The target is competence protein ComFB from Zhongshania.

Target sequence: MLISDRITNFSEILLEDAIAKRQLEKSMSEEHLQDVICLTLNQLRPQYVKSTMDMRINLSPEEYQSALRGIDTALEKAISIVKSGRREAMRD

Starting nanobody, numbered sequentially along the chain: DVQLQESGGGLVQAGGSLRLSCAASGSIDDFSYVGWWRQAPGKEREFVARIRLSKNPKLADSVKGRFTISIDSAENTLALQMNRLKPEDTAVYYCFAVDLNLYWGQGTQVTVSS

Predicted starting complex, target first:
Amino acid sequence: MLISDRITNFSEILLEDAIAKRQLEKSMSEEHLQDVICLTLNQLRPQYVKSTMDMRINLSPEEYQSALRGIDTALEKAISIVKSGRREAMRD
Amino acid sequence: DVQLQESGGGLVQAGGSLRLSCAASGSIDDFSYVGWWRQAPGKEREFVARIRLSKNPKLADSVKGRFTISIDSAENTLALQMNRLKPEDTAVYYCFAVDLNLYWGQGTQVTVSS
Repeated sequence: MLISDRITNFSEILLEDAIAKRQLEKSMSEEHLQDVICLTLNQLRPQYVKSTMDMRINLSPEEYQSALRGIDTALEKAISIVKSGRREAMRD
Repeated sequence: DVQLQESGGGLVQAGGSLRLSCAASGSIDDFSYVGWWRQAPGKEREFVARIRLSKNPKLADSVKGRFTISIDSAENTLALQMNRLKPEDTAVYYCFAVDLNLYWGQGTQVTVSS
């Protein structure tokens, strides 16, 4: 039995959409993309929901917009961290 | 800035059908989330249907089997086909689109008489 067959983290769903819109799978190595995903999700509170429930049905459009902005902010931060470490010495 | 414009509302007898359209001034394919909400007089807005371009559509339980949501990318429009309409479906129907910004249409009245 897999927990992922029964529940999902809503932040992962939103992050998948953000990654696709930015086409990050095409612009990053798999290793760097995994770092970005981990760094992004670790900045966010988990929002576990049943796999049969669509969180967007329960959120107003305004709440959905706010969630997307939170994901985007966390994602930009994660990308910056990974790009800094990939090129030269990490900056503080 | 994206502008959304609904059309297709009107008066219909119970059991009838209507098709709502929502035209977008920007590319509708660029949004994370597009759909329809409705608001009857004196009530809060309620969810009707939504669709993401890469995912199956979702509909409110009260309209499943009667309503269908679709995107016509060539015409850059979002559609809501409403069949077997009931008086309880009477409301102003709003198109919406969400990415980092939130856009609403002006609304179109649907009135279902018994």

Every structure here is a model, and every statement about binding comes from computation rather than experiment.

The first candidate is L102K, in CDR3, where the binder's leucine lies against target P61 and E62. Predicted binding is greatly reduced, and the model finds no reliable pose. A lysine might seem a good partner for E62, but the leucine's nonpolar contact with the proline probably matters more.

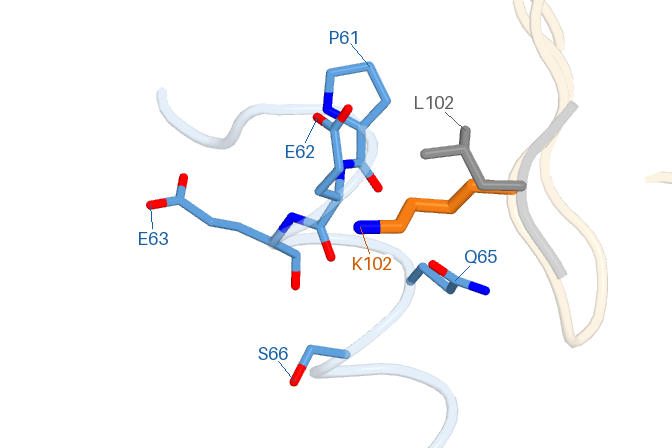
L102K overlaid on the parent pose near target P61, E62 and Q65, with the old side chain gray, the new one orange and the target blue. Dashes in these pictures mark polar contacts in a single prediction; a bond that most other predictions lack is treated as absent in the text.

V98L lengthens a CDR3 valine that touches target Q65. This candidate ranks lower than the parent sequence and cannot be placed with confidence. The likely reading is that the site has room for a compact side chain and little more.

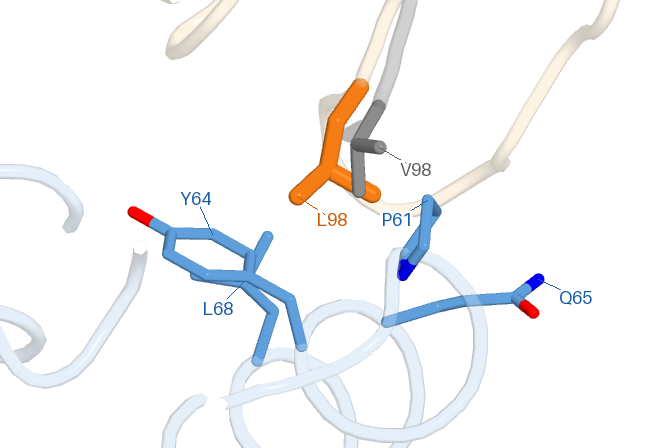
V98L overlaid on the parent pose, with target P61, Y64, Q65 and L68.

In CDR1, S32T adds a methyl group to a serine that only grazes target K21, Y64 and L68. Predicted binding is essentially unchanged, so the serine stays. The threonine does pack against L68, and binder D99 picks up a salt bridge to target K21, but these bring no net gain.

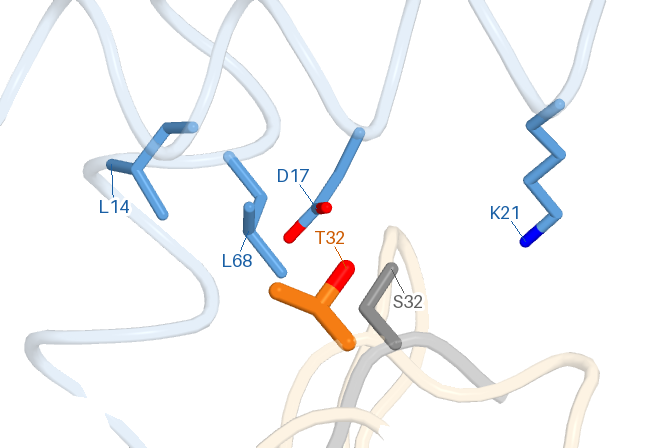
S32T, with target L14, D17, K21 and L68.

L100S replaces a CDR3 leucine whose side chain rests on target L68, R69 and D72 while its backbone hydrogen bonds to Q65 and R69. The modelled interaction gets much weaker, and no convincing pose emerges. Serine has the same backbone groups, so the loss points to the leucine side chain, which probably covers this stretch of helix and steadies the loop.

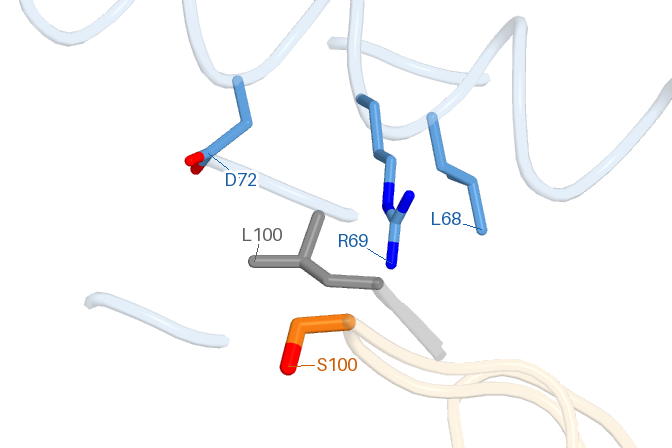
L100S overlaid on the parent pose, with target L68, R69 and D72.

S32V returns to the serine at the fringe of target K21, Y64 and L68. It ranks far lower, with no dependable placement on the target. Valine is nearly the same shape as the tolerated threonine but has no hydroxyl, which suggests that this position needs its polar group, perhaps for K21.

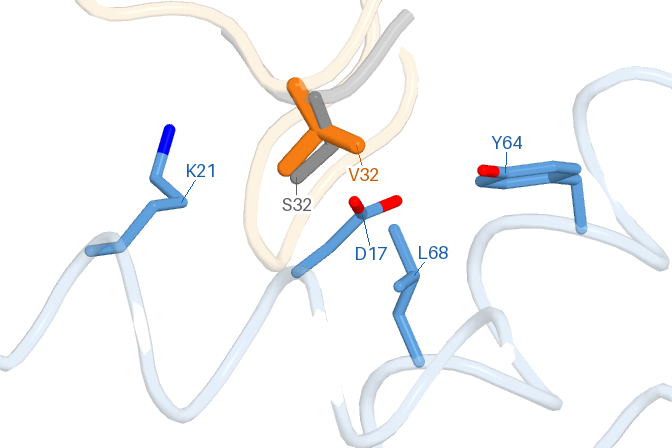
S32V overlaid on the parent pose, with target D17, K21, Y64 and L68.

With L100G, the side chain lying on target L68, R69 and D72 is removed altogether. Predicted binding falls sharply, and the pose is again uncertain. As with serine, the packing is presumably lost, and glycine may also loosen the backbone that reaches Q65 and R69.

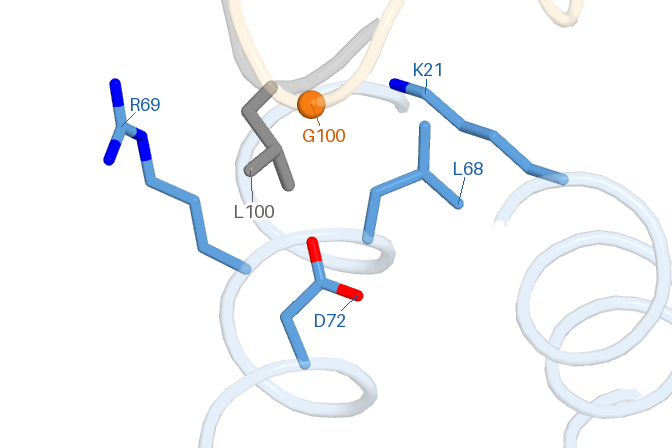
L100G, with target K21, L68, R69 and D72.

L102Y puts an aromatic ring where the binder's leucine meets target P61 and E62. The candidate ranks far below the parent sequence and does not settle into a trustworthy pose. Tyrosine offers plenty of nonpolar surface, so shape or size may matter here as well.

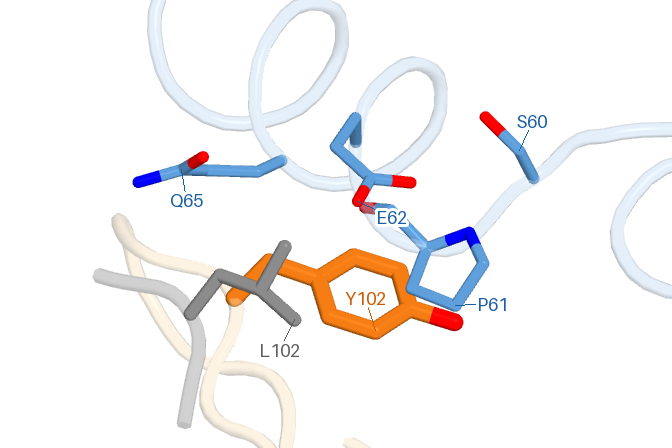
L102Y overlaid on the parent pose, with target S60, P61, E62 and Q65.

L102H tries a smaller, more polar ring against the same two target residues. Here too the modelled interaction is much weaker and the placement unreliable. Lysine, tyrosine and histidine differ widely, and the simplest inference is that none reproduces the fit of a branched aliphatic side chain over P61.

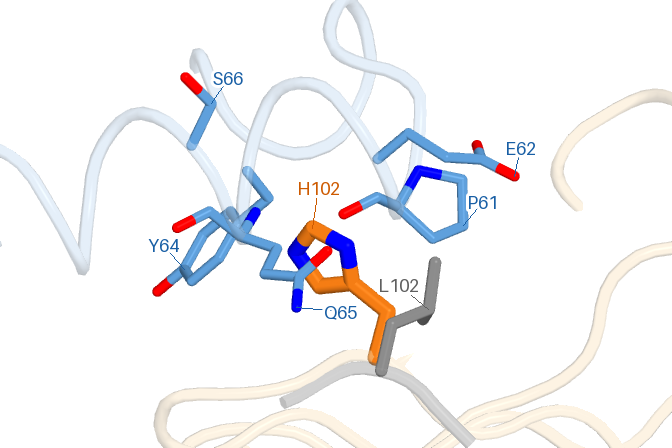
L102H overlaid on the parent pose, with target P61, E62, Y64, Q65 and S66.

In CDR2, K58G removes a lysine that leans on target D54 and I57. Predicted binding improves, and this becomes the parent sequence. The glycine makes no lasting contact, and binder R52 stops packing on target D17, so the contacts do not explain the gain. Possibly the long lysine crowds the target loop, or glycine lets the binder's backbone relax.

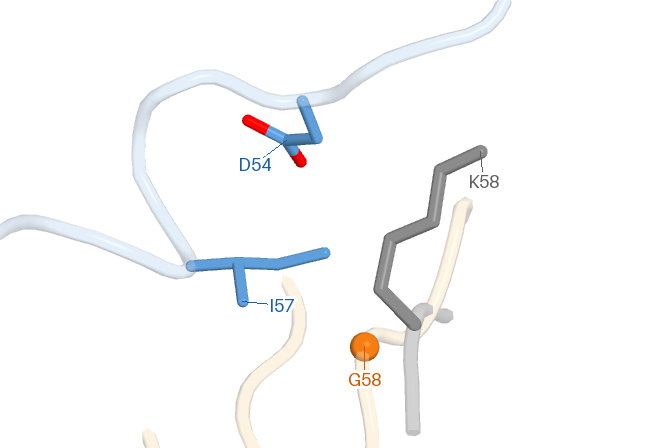
K58G, with target D54 and I57.

F31L, made on the K58G background, changes a CDR1 phenylalanine that just brushes target K21. It ranks lower. The leucine is equally peripheral, while binder R50 now sits close to the like charge of target R56. The ring may help shape CDR1, so that losing it shifts the binder unfavorably.

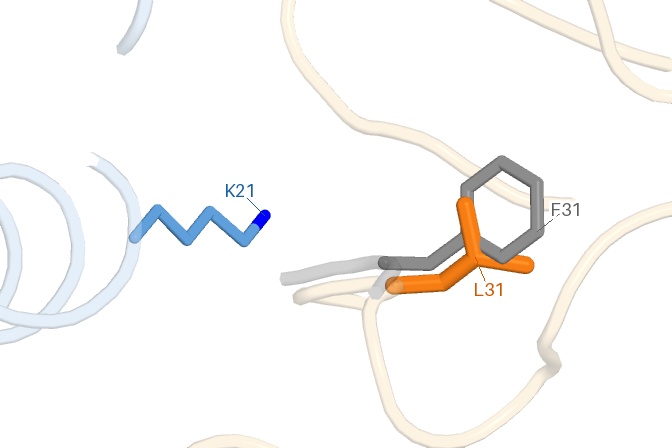
F31L, with target K21.

N56D puts a negative charge on a CDR2 asparagine that has only a glancing contact with target D54. The ranking hardly moves, and the asparagine is kept. The aspartate has no persistent partner, though binder R52 now packs on target Y64. This side chain appears to contribute little in this background.

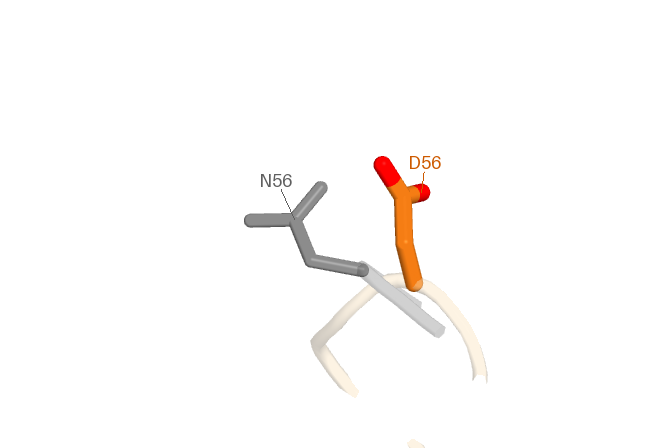
N56D, with no target residue near enough to be drawn.

F96K exchanges the CDR3 phenylalanine that packs on target P61 for a lysine. Predicted binding is greatly reduced, leaving no well-defined pose. Aromatic faces pair well with proline rings, and a flexible, charged side chain is probably a poor substitute in this nonpolar patch.

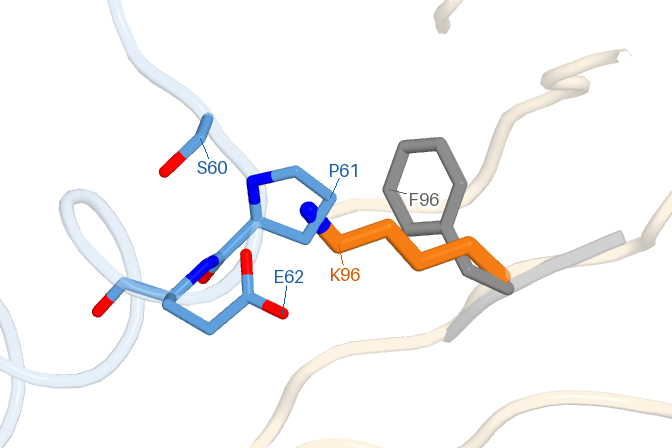
F96K overlaid on the parent pose, with target S60, P61 and E62.

Y33V shrinks a CDR1 tyrosine that, in the current parent, packs on target R56, P61 and Y64 and hydrogen bonds to the R56 backbone. The modelled interaction gets stronger, and the edit joins K58G in the parent sequence. The valine keeps only the Y64 contact, but binder R50 now packs on and hydrogen bonds to Y64, and binder L53 reaches target I13. Removing the bulky ring seems to let CDR2 settle against the target, which would be worth more than the tyrosine's own contacts.

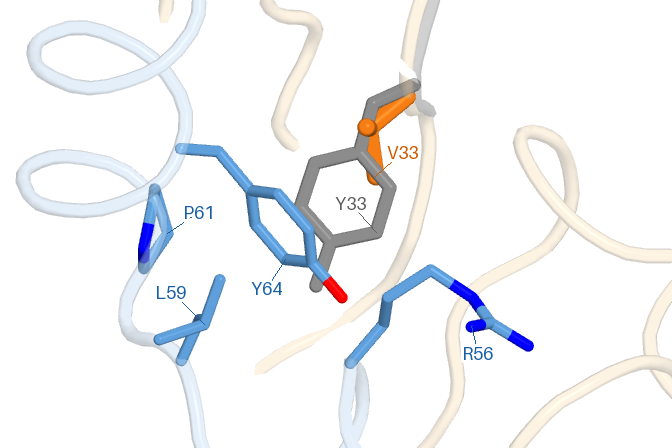
Y33V, with target R56, L59, P61 and Y64.

R52I changes a CDR2 arginine that began with a salt bridge to target D17 but by now has no stable contact. This candidate ranks higher and is carried forward with K58G and Y33V. The isoleucine packs against target F10, M53 and Y64, while binder R50 loses its packing on Y64 and binder L53 loses its own on L14 and Y64. An unpaired charge has given way to a hydrophobic side chain facing a hydrophobic cluster, which likely outweighs those losses.

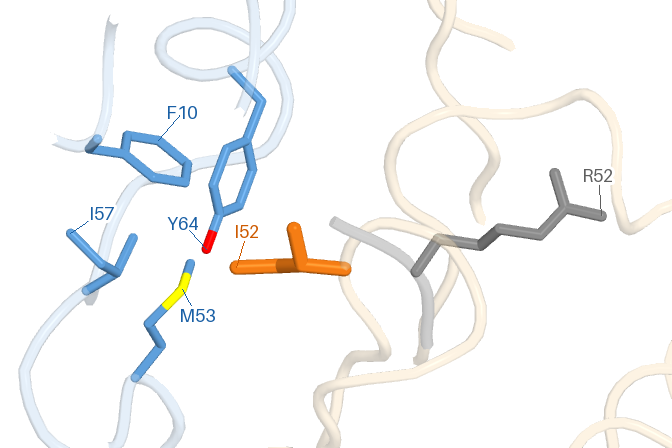
R52I, with target F10, M53, I57 and Y64.

F96L offers target P61 an aliphatic partner in place of the binder's phenylalanine. Predicted binding is reduced. The leucine still touches P61, but binder W37 loses target S60 and binder V98 loses P61. Taken with the lysine result, this suggests that hydrophobicity goes only part of the way, and that the broad ring helps its neighbours seat.

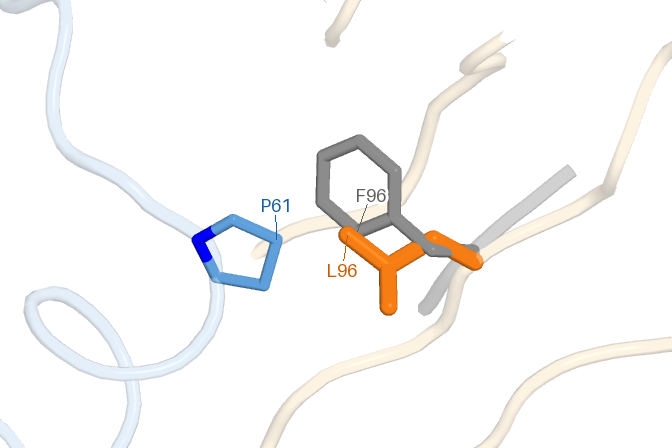
F96L, with target P61.

L100F enlarges the CDR3 leucine that spans target L68, R69 and D72. The modelled interaction gets much weaker. The backbone hydrogen bonds to Q65 and R69 survive, but the ring packs only on D72. Since serine and glycine also fare badly, the site seems to need a side chain of leucine's size and shape, and the backbone bonds alone appear insufficient.

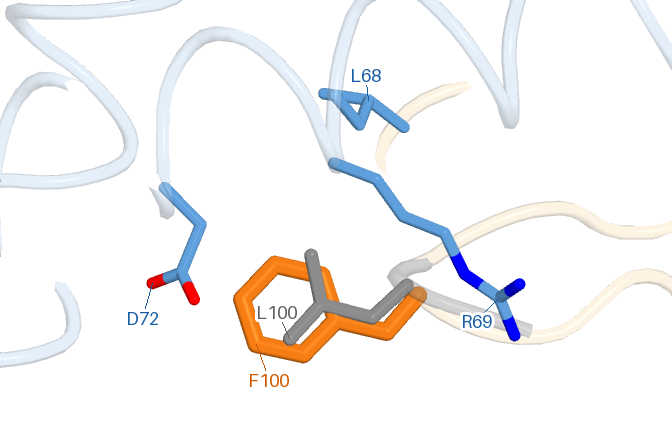
L100F, with target L68, R69 and D72.

V33I adds one carbon to the binder valine resting on target Y64. Predicted binding is about the same, and the parent sequence stands. The isoleucine keeps the Y64 contact, but binder I52 loses its own, and binder K64 comes near the like charge of target R56. Either branched aliphatic residue seems to fit, with the extra bulk perhaps competing with I52 for the same tyrosine.

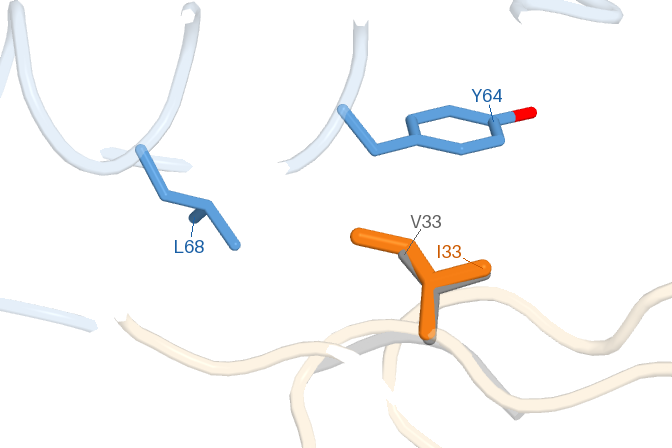
V33I, with target Y64 and L68.

The best design overall carries Y33V, R52I and K58G. It ranks far higher than the starting nanobody, although confidence in its modelled interface is only moderate.

Final sequence: DVQLQESGGGLVQAGGSLRLSCAASGSIDDFSVVGWWRQAPGKEREFVARIILSKNPGLADSVKGRFTISIDSAENTLALQMNRLKPEDTAVYYCFAVDLNLYWGQGTQVTVSS

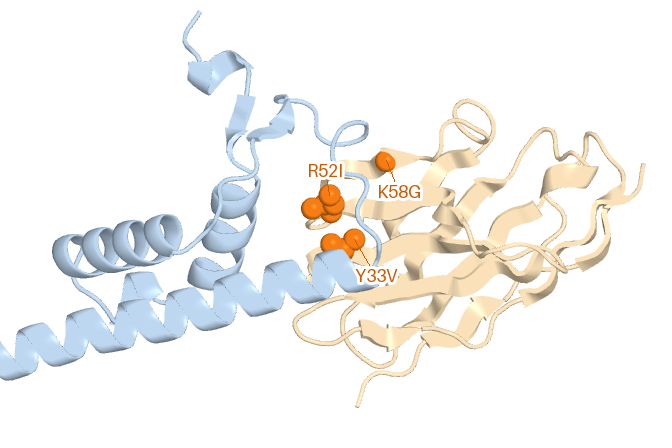
The final complex, with the target pale blue, the binder pale orange and the side chains that differ from the start shown as orange spheres.

What the predictions favor against this target is close, mostly nonpolar packing along the helix from P61 to D72. Target P61 is surrounded by binder W37, F96, V98, L102 and W104. Of those tested, position 96 prefers its aromatic ring, 98 a compact valine and 102 leucine. Further along, binder L100 covers target L68, R69 and D72, and both smaller and larger replacements are heavily penalized. Polar contacts frame this core, including the L100 backbone bonds to Q65 and R69, and the untested pairings of binder N101 with target R69 and binder R45 with target E62.

On the CDR1 and CDR2 side, the models favor valine or isoleucine at binder position 33 against target Y64, and isoleucine at 52 against target F10, M53 and Y64. Position 32 suits a small hydroxyl-bearing residue, and in the final model its serine hydrogen bonds to target K21. Phenylalanine does better than leucine at 31, and glycine better than lysine at 58, though neither preference is explained by direct contacts. The things to avoid are lysine in the patch around target P61, rings at binder positions 100 and 102, tyrosine's bulk at 33, and an unpaired arginine at 52 beside the target's hydrophobic cluster.